The target was a DUF1508 domain-containing protein from Alphaproteobacteria.

Target sequence: MDKLYYERRDYSVVVKNRAPPPKAWRWEIYRAGNANPIKQSPIYFDTTAAARRAGKDALKMLLNKLFA

Starting nanobody, numbered sequentially along the chain: QVQLVESGGGLVQAGASLRLSCAASGSISDDFTSAFGWYRQAPGKQRELVAAIATFYGYTNYADSVKGRFTISRDRAKNMVYLQMNSLKPEDTAVYYCNFLSYRGPTKYSSWGQGTQVTVSS

Predicted structure:
Amino acid sequence: MDKLYYERRDYSVVVKNRAPPPKAWRWEIYRAGNANPIKQSPIYFDTTAAARRAGKDALKMLLNKLFA
Amino acid sequence: QVQLVESGGGLVQAGASLRLSCAASGSISDDFTSAFGWYRQAPGKQRELVAAIATFYGYTNYADSVKGRFTISRDRAKNMVYLQMNSLKPEDTAVYYCNFLSYRGPTKYSSWGQGTQVTVSS
Repeated sequence: MDKLYYERRDYSVVVKNRAPPPKAWRWEIYRAGNANPIKQSPIYFDTTAAARRAGKDALKMLLNKLFA
Repeated sequence: QVQLVESGGGLVQAGASLRLSCAASGSISDDFTSAFGWYRQAPGKQRELVAAIATFYGYTNYADSVKGRFTISRDRAKNMVYLQMNSLKPEDTAVYYCNFLSYRGPTKYSSWGQGTQVTVSS
């Protein structure tokens, strides 16, 4: 049975290795129950830390649009 | 639908500078899943990414071969994207394309300009 409502905690940022070095990392945002990301970075990053920082910013914006 | 028109290409000597411009129009969204990019293609070679800039956060990405020489920038108010190319080399000779990409879920959507020729003579 599909979930009718989502909450802030249903959304998460994951950093993925989706390209060869040196710009290997991108952020992806997943919604609970989805196998594919619902949002993803348009550019790649040199480090997981840089990707994670950008992804946390993106998640904050998404949650504000959805639940604010 | 996004339309992109490049300009600023030309013939220059090695060591010179050029600034490419890309005028963007149409349904451009400044969201966190979109980016502008410059790509180039030399004869007989595959199109390669030169530089990209994320539209919302301004994060940039450069090919190693142009780092320190090229700078991508954006004038958000005018919907212009620029590529400042310094210390040009003959190997930079190519057709340069402006690109706008966006994601909807895992699906990537791209729009391309017609390109502008850059030729660097030795």

All structures and outcomes described here were computed, and none was measured by experiment.

Round 1 made the change Tyr103→Leu in the binder's CDR3, where the tyrosine had rested against target Gln40 and Pro42. If this change were made, the prediction ran, binding would probably be compromised. The variant could not be placed reliably on the target. A branched leucine was likely a poor substitute for a flat ring beside the proline, and the starting design was kept.

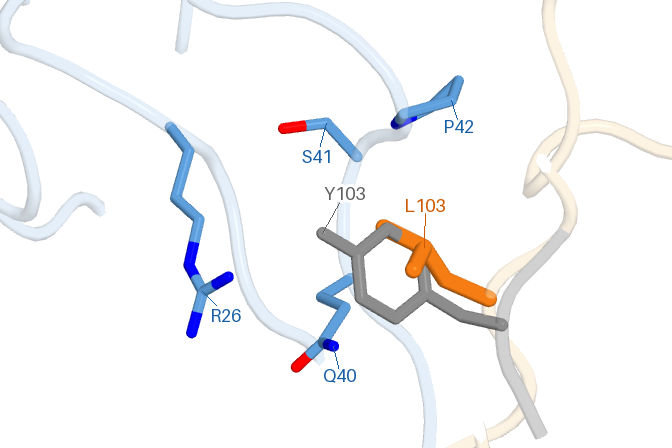
Tyr103→Leu is shown with the old side chain in gray, the new one in orange, and target Arg26, Gln40, Ser41 and Pro42 in blue. The close-ups each come from a single predicted structure, whose polar contacts are dashed; some don't hold up in repeat predictions, and the text doesn't count them.

Round 2 combined Tyr59→Arg in CDR2 with Leu101→Ile and Tyr103→Asp in CDR3. Tyr59 had lain against target Ile43, Phe45 and Ala54, while Leu101 and Tyr103 both met target Pro42. Swapping in these residues left a weaker predicted binder than the starting design, with no dependable bound arrangement. Putting charges against largely nonpolar surface was a plausible cause, though no single change could be blamed.

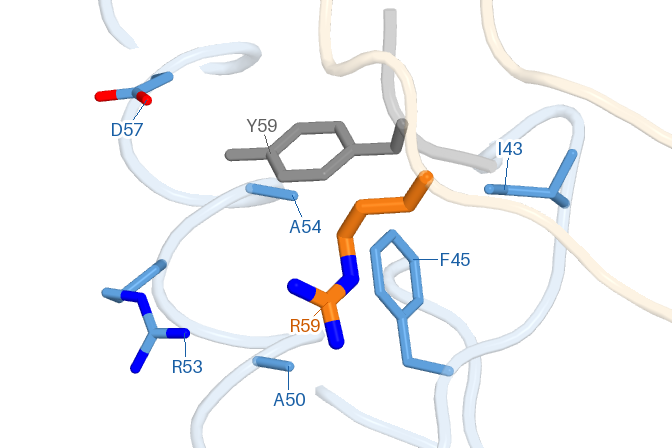
Tyr59→Arg is shown with target Ile43, Phe45, Arg53, Ala54 and Asp57.

Round 3 tried Arg104→Ile and Ser110→Asp, at CDR3 positions that had no lasting contact with the target. The computed consequence was roughly preserved binding, and the changes were not carried forward. Neither new residue engaged the target, which probably explained the tolerance. Binder Ala54 lost its contact with target Ile43 at no evident cost.

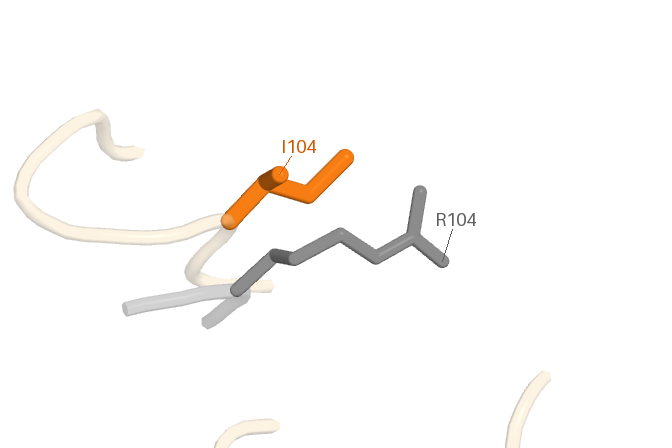
Arg104→Ile is shown, with no target residue near enough to be drawn.

Round 4 introduced Ala35→Pro, Tyr59→Asp and Gly105→Lys, one in each CDR. Ala35 had touched target Pro42, Tyr59 had covered the patch around target Phe45, and the backbone of Gly105 had hydrogen-bonded to target Gln40. Predicted engagement of the target waned relative to the starting design, and no trustworthy complex emerged. Any of the three could have contributed, since proline restricts the backbone, aspartate is costly to bury, and lysine needs room that glycine does not.

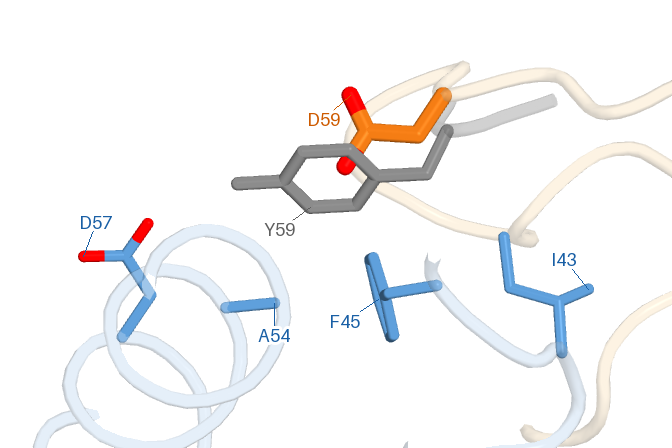
Tyr59→Asp is laid onto the earlier design's pose beside target Ile43, Phe45, Ala54 and Asp57.

Round 5 tested Tyr59→Ile alone, replacing the ring that had met target Ile43, Phe45 and Ala54. With isoleucine there, binding would probably be poorer than that of the starting design. The variant found no convincing position on the target. Because isoleucine is itself hydrophobic, the result suggested that this site needed something more particular to tyrosine, such as its reach, flat face or hydroxyl.

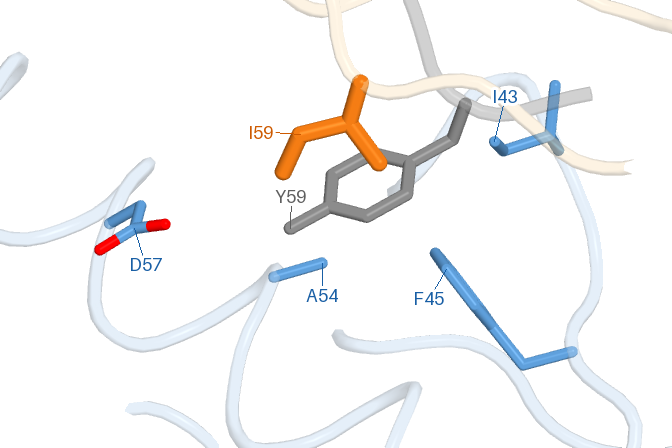
Tyr59→Ile is shown with target Ile43, Phe45, Ala54 and Asp57.

Round 6 brought together Phe32→Trp, Ala54→Trp and Tyr103→Leu. Phe32, in CDR1, had nestled among target Trp27, Lys39, Ala58 and Leu62. Binder Ala54, in CDR2, had touched target Ile43, and Tyr103 had met target Gln40 and Pro42. These swaps were expected to leave a weaker binder, so the starting design again stood. The new contacts could not be assigned with confidence. Tyr103→Leu had already been unfavorable alone, so crowding by the tryptophans was possible but unproven.

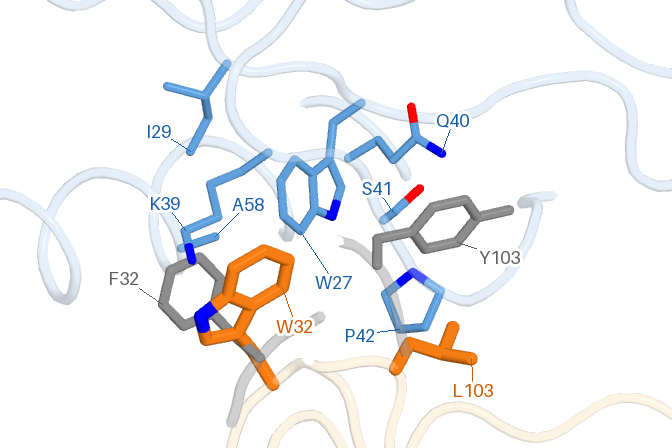
Phe32→Trp and Tyr103→Leu are shown with target Trp27, Lys39, Gln40, Pro42 and Ala58.

Round 7 made the single change Tyr57→Phe in CDR2. The tyrosine had leaned on Asp57 and Ala58 of the target's helix and hydrogen-bonded to their backbone. The predicted consequence was greatly strengthened binding, and this became the best design so far. Phe57 gave up the hydrogen bonds, kept both neighbors and also reached target Met61. Elsewhere, binder Asp64 and Lys67 formed salt bridges with target Lys23 and Asp46, respectively, although Asp64 also came near the like-charged Asp46 and binder Ala54 left target Ile43. Losing the hydroxyl may have let the ring settle onto the nonpolar part of the helix, with the rest of the binder adjusting around it.

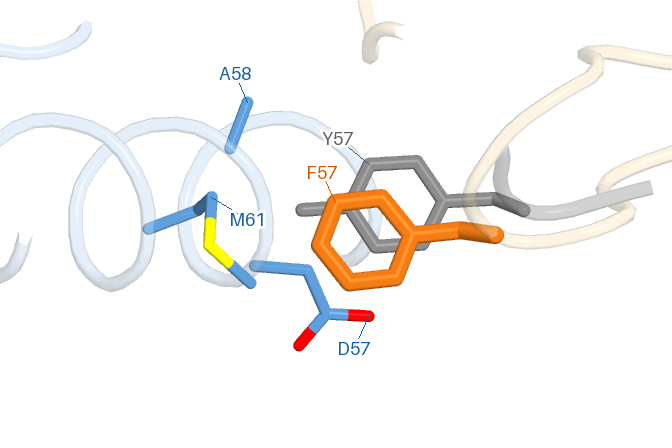
Tyr57→Phe is shown with target Asp57, Ala58 and Met61.

Round 8 applied Phe32→Gln, Tyr59→Ala and Leu101→Met to the Phe57 design. There, Phe32 had contacted target Trp27, Lys39, Ala58, Met61 and Leu62, and Leu101 had touched target Pro42. Tyr59 had lain on target Phe45 and Ala54 while hydrogen-bonding to target Asp57. Modelled engagement fell sharply against the best design so far, leaving no reliable picture of the complex. Removing both aromatic rings probably cost much of the nonpolar packing, but the three effects could not be separated.

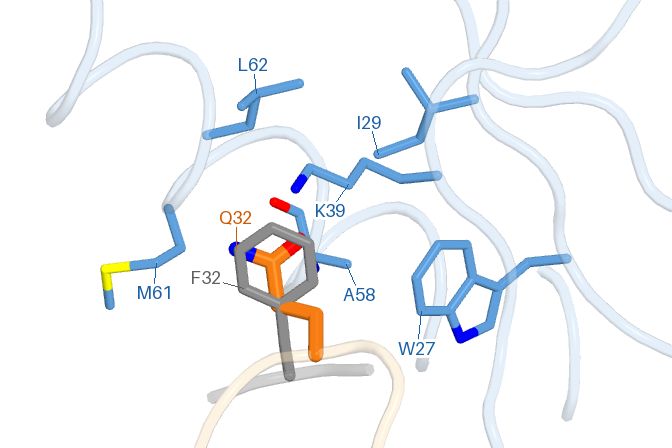
Phe32→Gln is laid onto the earlier design's pose among target Trp27, Lys39, Ala58, Met61 and Leu62.

Round 9 tried Ala35→Trp in CDR1, where the alanine's methyl group had sat against target Pro42. If this change were adopted, binding would probably be severely compromised, and it was dropped. No credible bound position was found. The simplest reading was that the target's loop passed too close to this position to admit an indole ring.

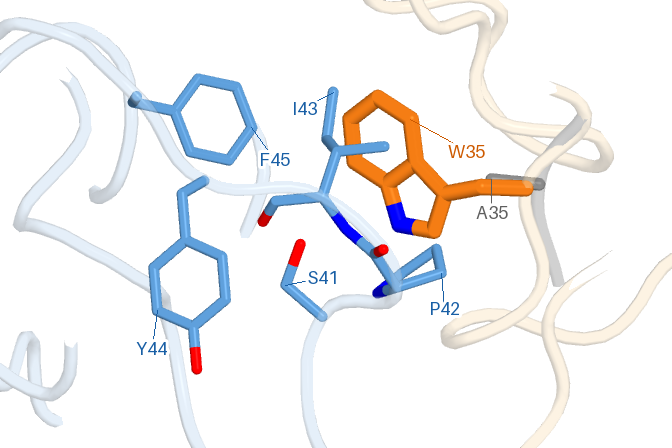
Ala35→Trp is laid onto the earlier design's pose beside target Ser41, Pro42, Ile43, Tyr44 and Phe45.

Round 10 made the change Phe57→Ser, at the ring that had covered target Asp57, Ala58 and Met61. Swapping in serine left a weaker predicted binder than the best design so far. Ser57 made no persistent contact with the target. Since phenylalanine had outperformed both tyrosine and serine, this stretch of helix appeared to prefer a large side chain without a polar tip.

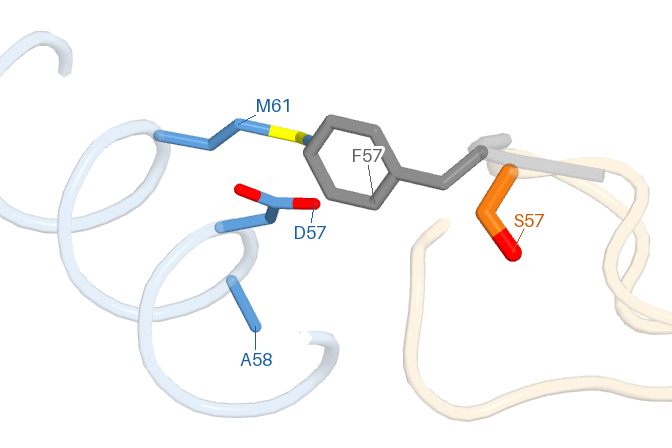
Phe57→Ser is shown with target Asp57, Ala58 and Met61.

Round 11 tested Asn61→Thr in CDR2. The asparagine had touched target Lys23 and hydrogen-bonded to the backbone of target Tyr44. The expected consequence was essentially unchanged binding, and Asn61 stayed. Thr61 kept the hydrogen bond but lost the contact with Lys23, suggesting that this contact mattered little and that either small polar residue could serve.

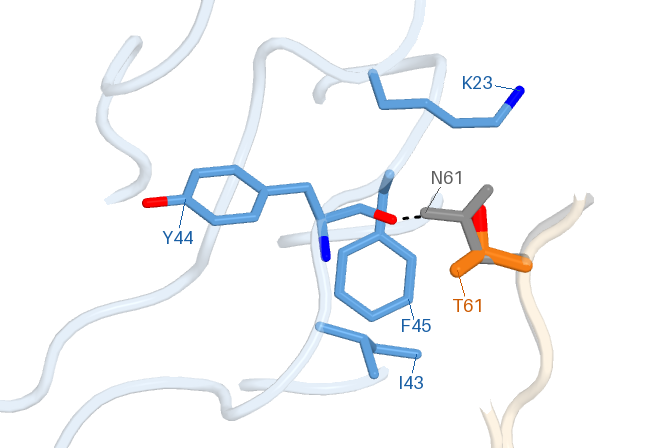
Asn61→Thr is shown with target Lys23, Ile43, Tyr44 and Phe45.

Round 12 combined Thr33→Ala in CDR1 with Leu101→Pro and Gly105→Phe in CDR3. Thr33 had met target Lys39, Leu101 had met target Pro42, and Gly105 had made its backbone hydrogen bond to target Gln40. Computed engagement waned greatly compared with the best design so far, and the variant's placement was uncertain. Proline and a bulky replacement for glycine might both have distorted CDR3, although neither was tested alone.

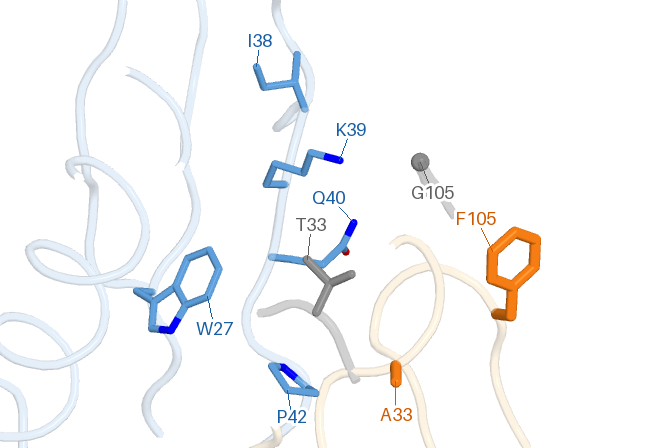
Thr33→Ala and Gly105→Phe are laid onto the earlier design's pose near target Trp27, Ile38, Lys39, Gln40 and Pro42.

Round 13 changed CDR3 through Leu101→Met, Tyr103→Arg and Gly105→Ala. Leu101 and Gly105 had held target Pro42 and Gln40 as before, while Tyr103 had lain along target Gln40, Ser41 and Pro42 and hydrogen-bonded to target Arg26. With these changes, binding would probably be impaired, and they were not retained. Met101 had no stable contact, and Ala105 touched target Ile38 but lost the bond to Gln40. Arg103 still met Gln40 and bonded to the backbone of Ser41, but brought its positive charge close to Arg26. Binder Asn61 traded its contact with target Lys23 for a hydrogen bond to target Asp46. Charge repulsion and lost packing on Pro42 plausibly outweighed the gains.

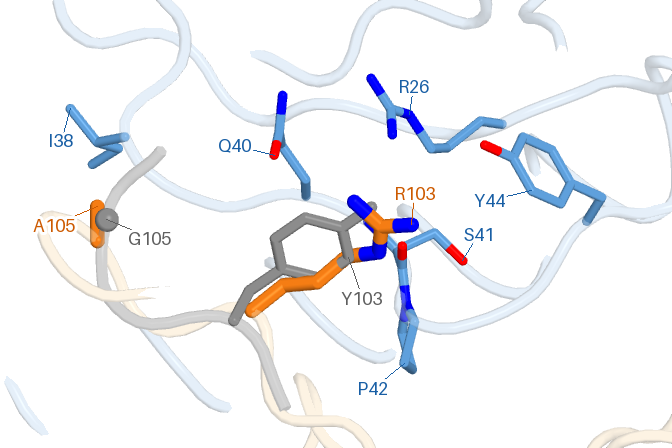
Tyr103→Arg and Gly105→Ala are shown with target Arg26, Ile38, Gln40, Ser41 and Pro42.

Round 14 paired Phe32→Met with Pro106→Thr. Phe32 had occupied the site formed by target Trp27, Lys39, Ala58, Met61 and Leu62, whereas Pro106, in CDR3, had only grazed target Gln40. Swapping in the pair gave a stronger predicted binder, which became the best design so far. Met32 kept those neighbors except Lys39, and Thr106 settled against target Asn36 and Pro37. Flexible methionine may have fitted the hydrophobic site well while threonine extended the interface, but either could have supplied the gain.

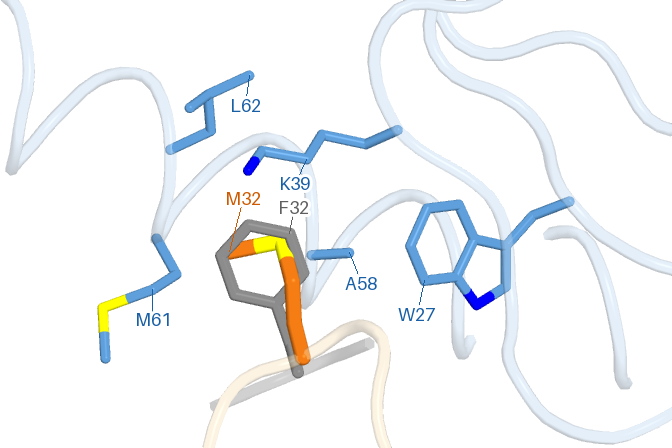
Phe32→Met is shown with target Trp27, Lys39, Ala58, Met61 and Leu62.

Round 15 tried Ser110→Glu, at a CDR3 serine with no regular partner on the target. The modelled consequence was about the same binding, and serine was kept. Glu110 likewise found no partner. As with aspartate earlier, the charge probably lay too far from the interface to matter.

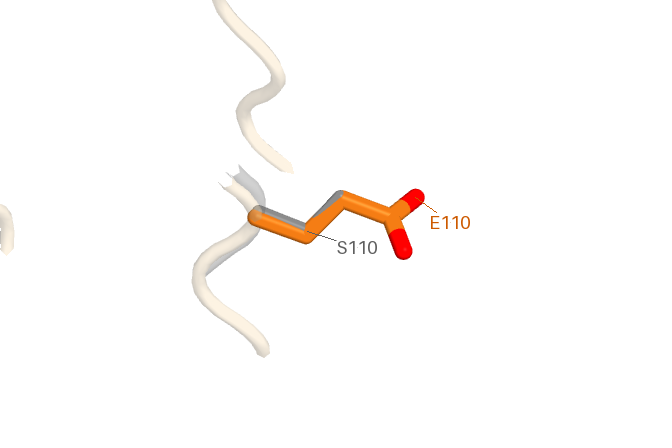
Ser110→Glu is shown, with no target residue close enough to appear.

Round 16 introduced Asn61→Tyr, Ser102→Ile and Arg104→Val. Asn61 had touched target Lys23 and bonded to the backbone of target Tyr44, while the two CDR3 residues had made no sustained contact. Predicted engagement intensified relative to the best design so far, and all three changes were kept. Tyr61 spread over target Ala24, Ile43, Tyr44 and Phe45, and binder Ala52 and Ala54 closed onto Ile43. Target Lys23 lost its hydrogen bond to the backbone of binder Tyr62 and its salt bridge with binder Asp64, but was also no longer near the like-charged binder Lys67. Ile102 and Val104 stayed off the target. The broader packing of Tyr61 was therefore the likeliest explanation, although an indirect effect on the shape of CDR3 could not be excluded.

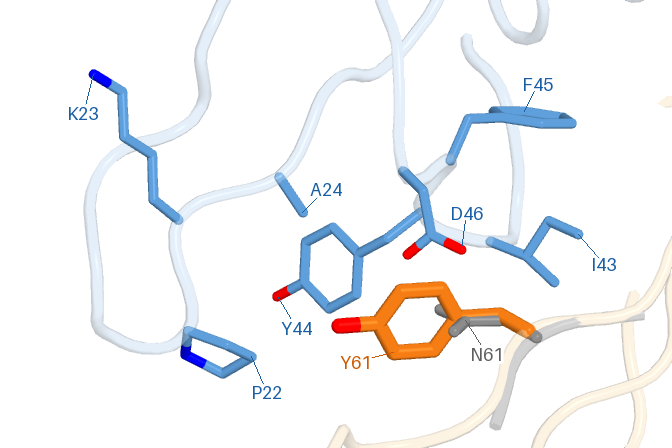
Asn61→Tyr is shown with target Lys23, Ala24, Ile43, Tyr44 and Phe45.

The best design overall came from round 16 and carried Phe32→Met, Tyr57→Phe, Asn61→Tyr, Ser102→Ile, Arg104→Val and Pro106→Thr. It was predicted to bind far better than the starting nanobody, and its interface was modelled with confidence.

Final sequence: QVQLVESGGGLVQAGASLRLSCAASGSISDDMTSAFGWYRQAPGKQRELVAAIATFFGYTYYADSVKGRFTISRDRAKNMVYLQMNSLKPEDTAVYYCNFLIYVGTTKYSSWGQGTQVTVSS

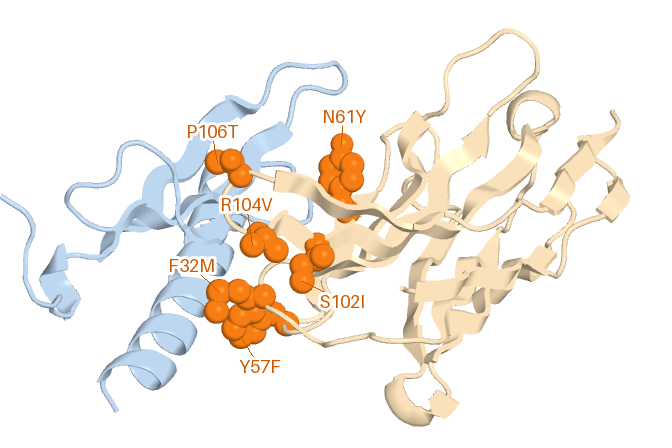
The whole final complex is shown with the target in pale blue, the binder in pale orange, and the side chains that differ from the start as orange spheres.

Taken together, the predictions favored a binder that covered the target's helix and its Pro42 to Phe45 loop with nonpolar and aromatic side chains. On the helix, the clearest preference was for phenylalanine at binder position 57, with Phe56 beside it on target Met61 and methionine or phenylalanine at position 32 next to target Trp27. Tyrosine was favored at binder positions 59 and 103, where it combined packing with hydrogen bonds to target Asp57 and Arg26, respectively. Binder Tyr61 and Thr106 widened the interface, though each arrived with other changes. The best design also kept a small Ala35 and a nonpolar Leu101 against target Pro42, Gly105 bonded to target Gln40, and framework Leu49 and Lys67 against target Tyr44 and Asp46.

The predictions disfavored bulk at binder position 35, a small polar residue at 57, and aliphatic replacements for the tyrosines at 59 and 103. On the weaker evidence of combined changes, they also argued against charges at 59 or 103 and against replacing Leu101 or Gly105. Binder positions 102, 104 and 110 lay outside the steady contacts and appeared to tolerate the substitutions tried.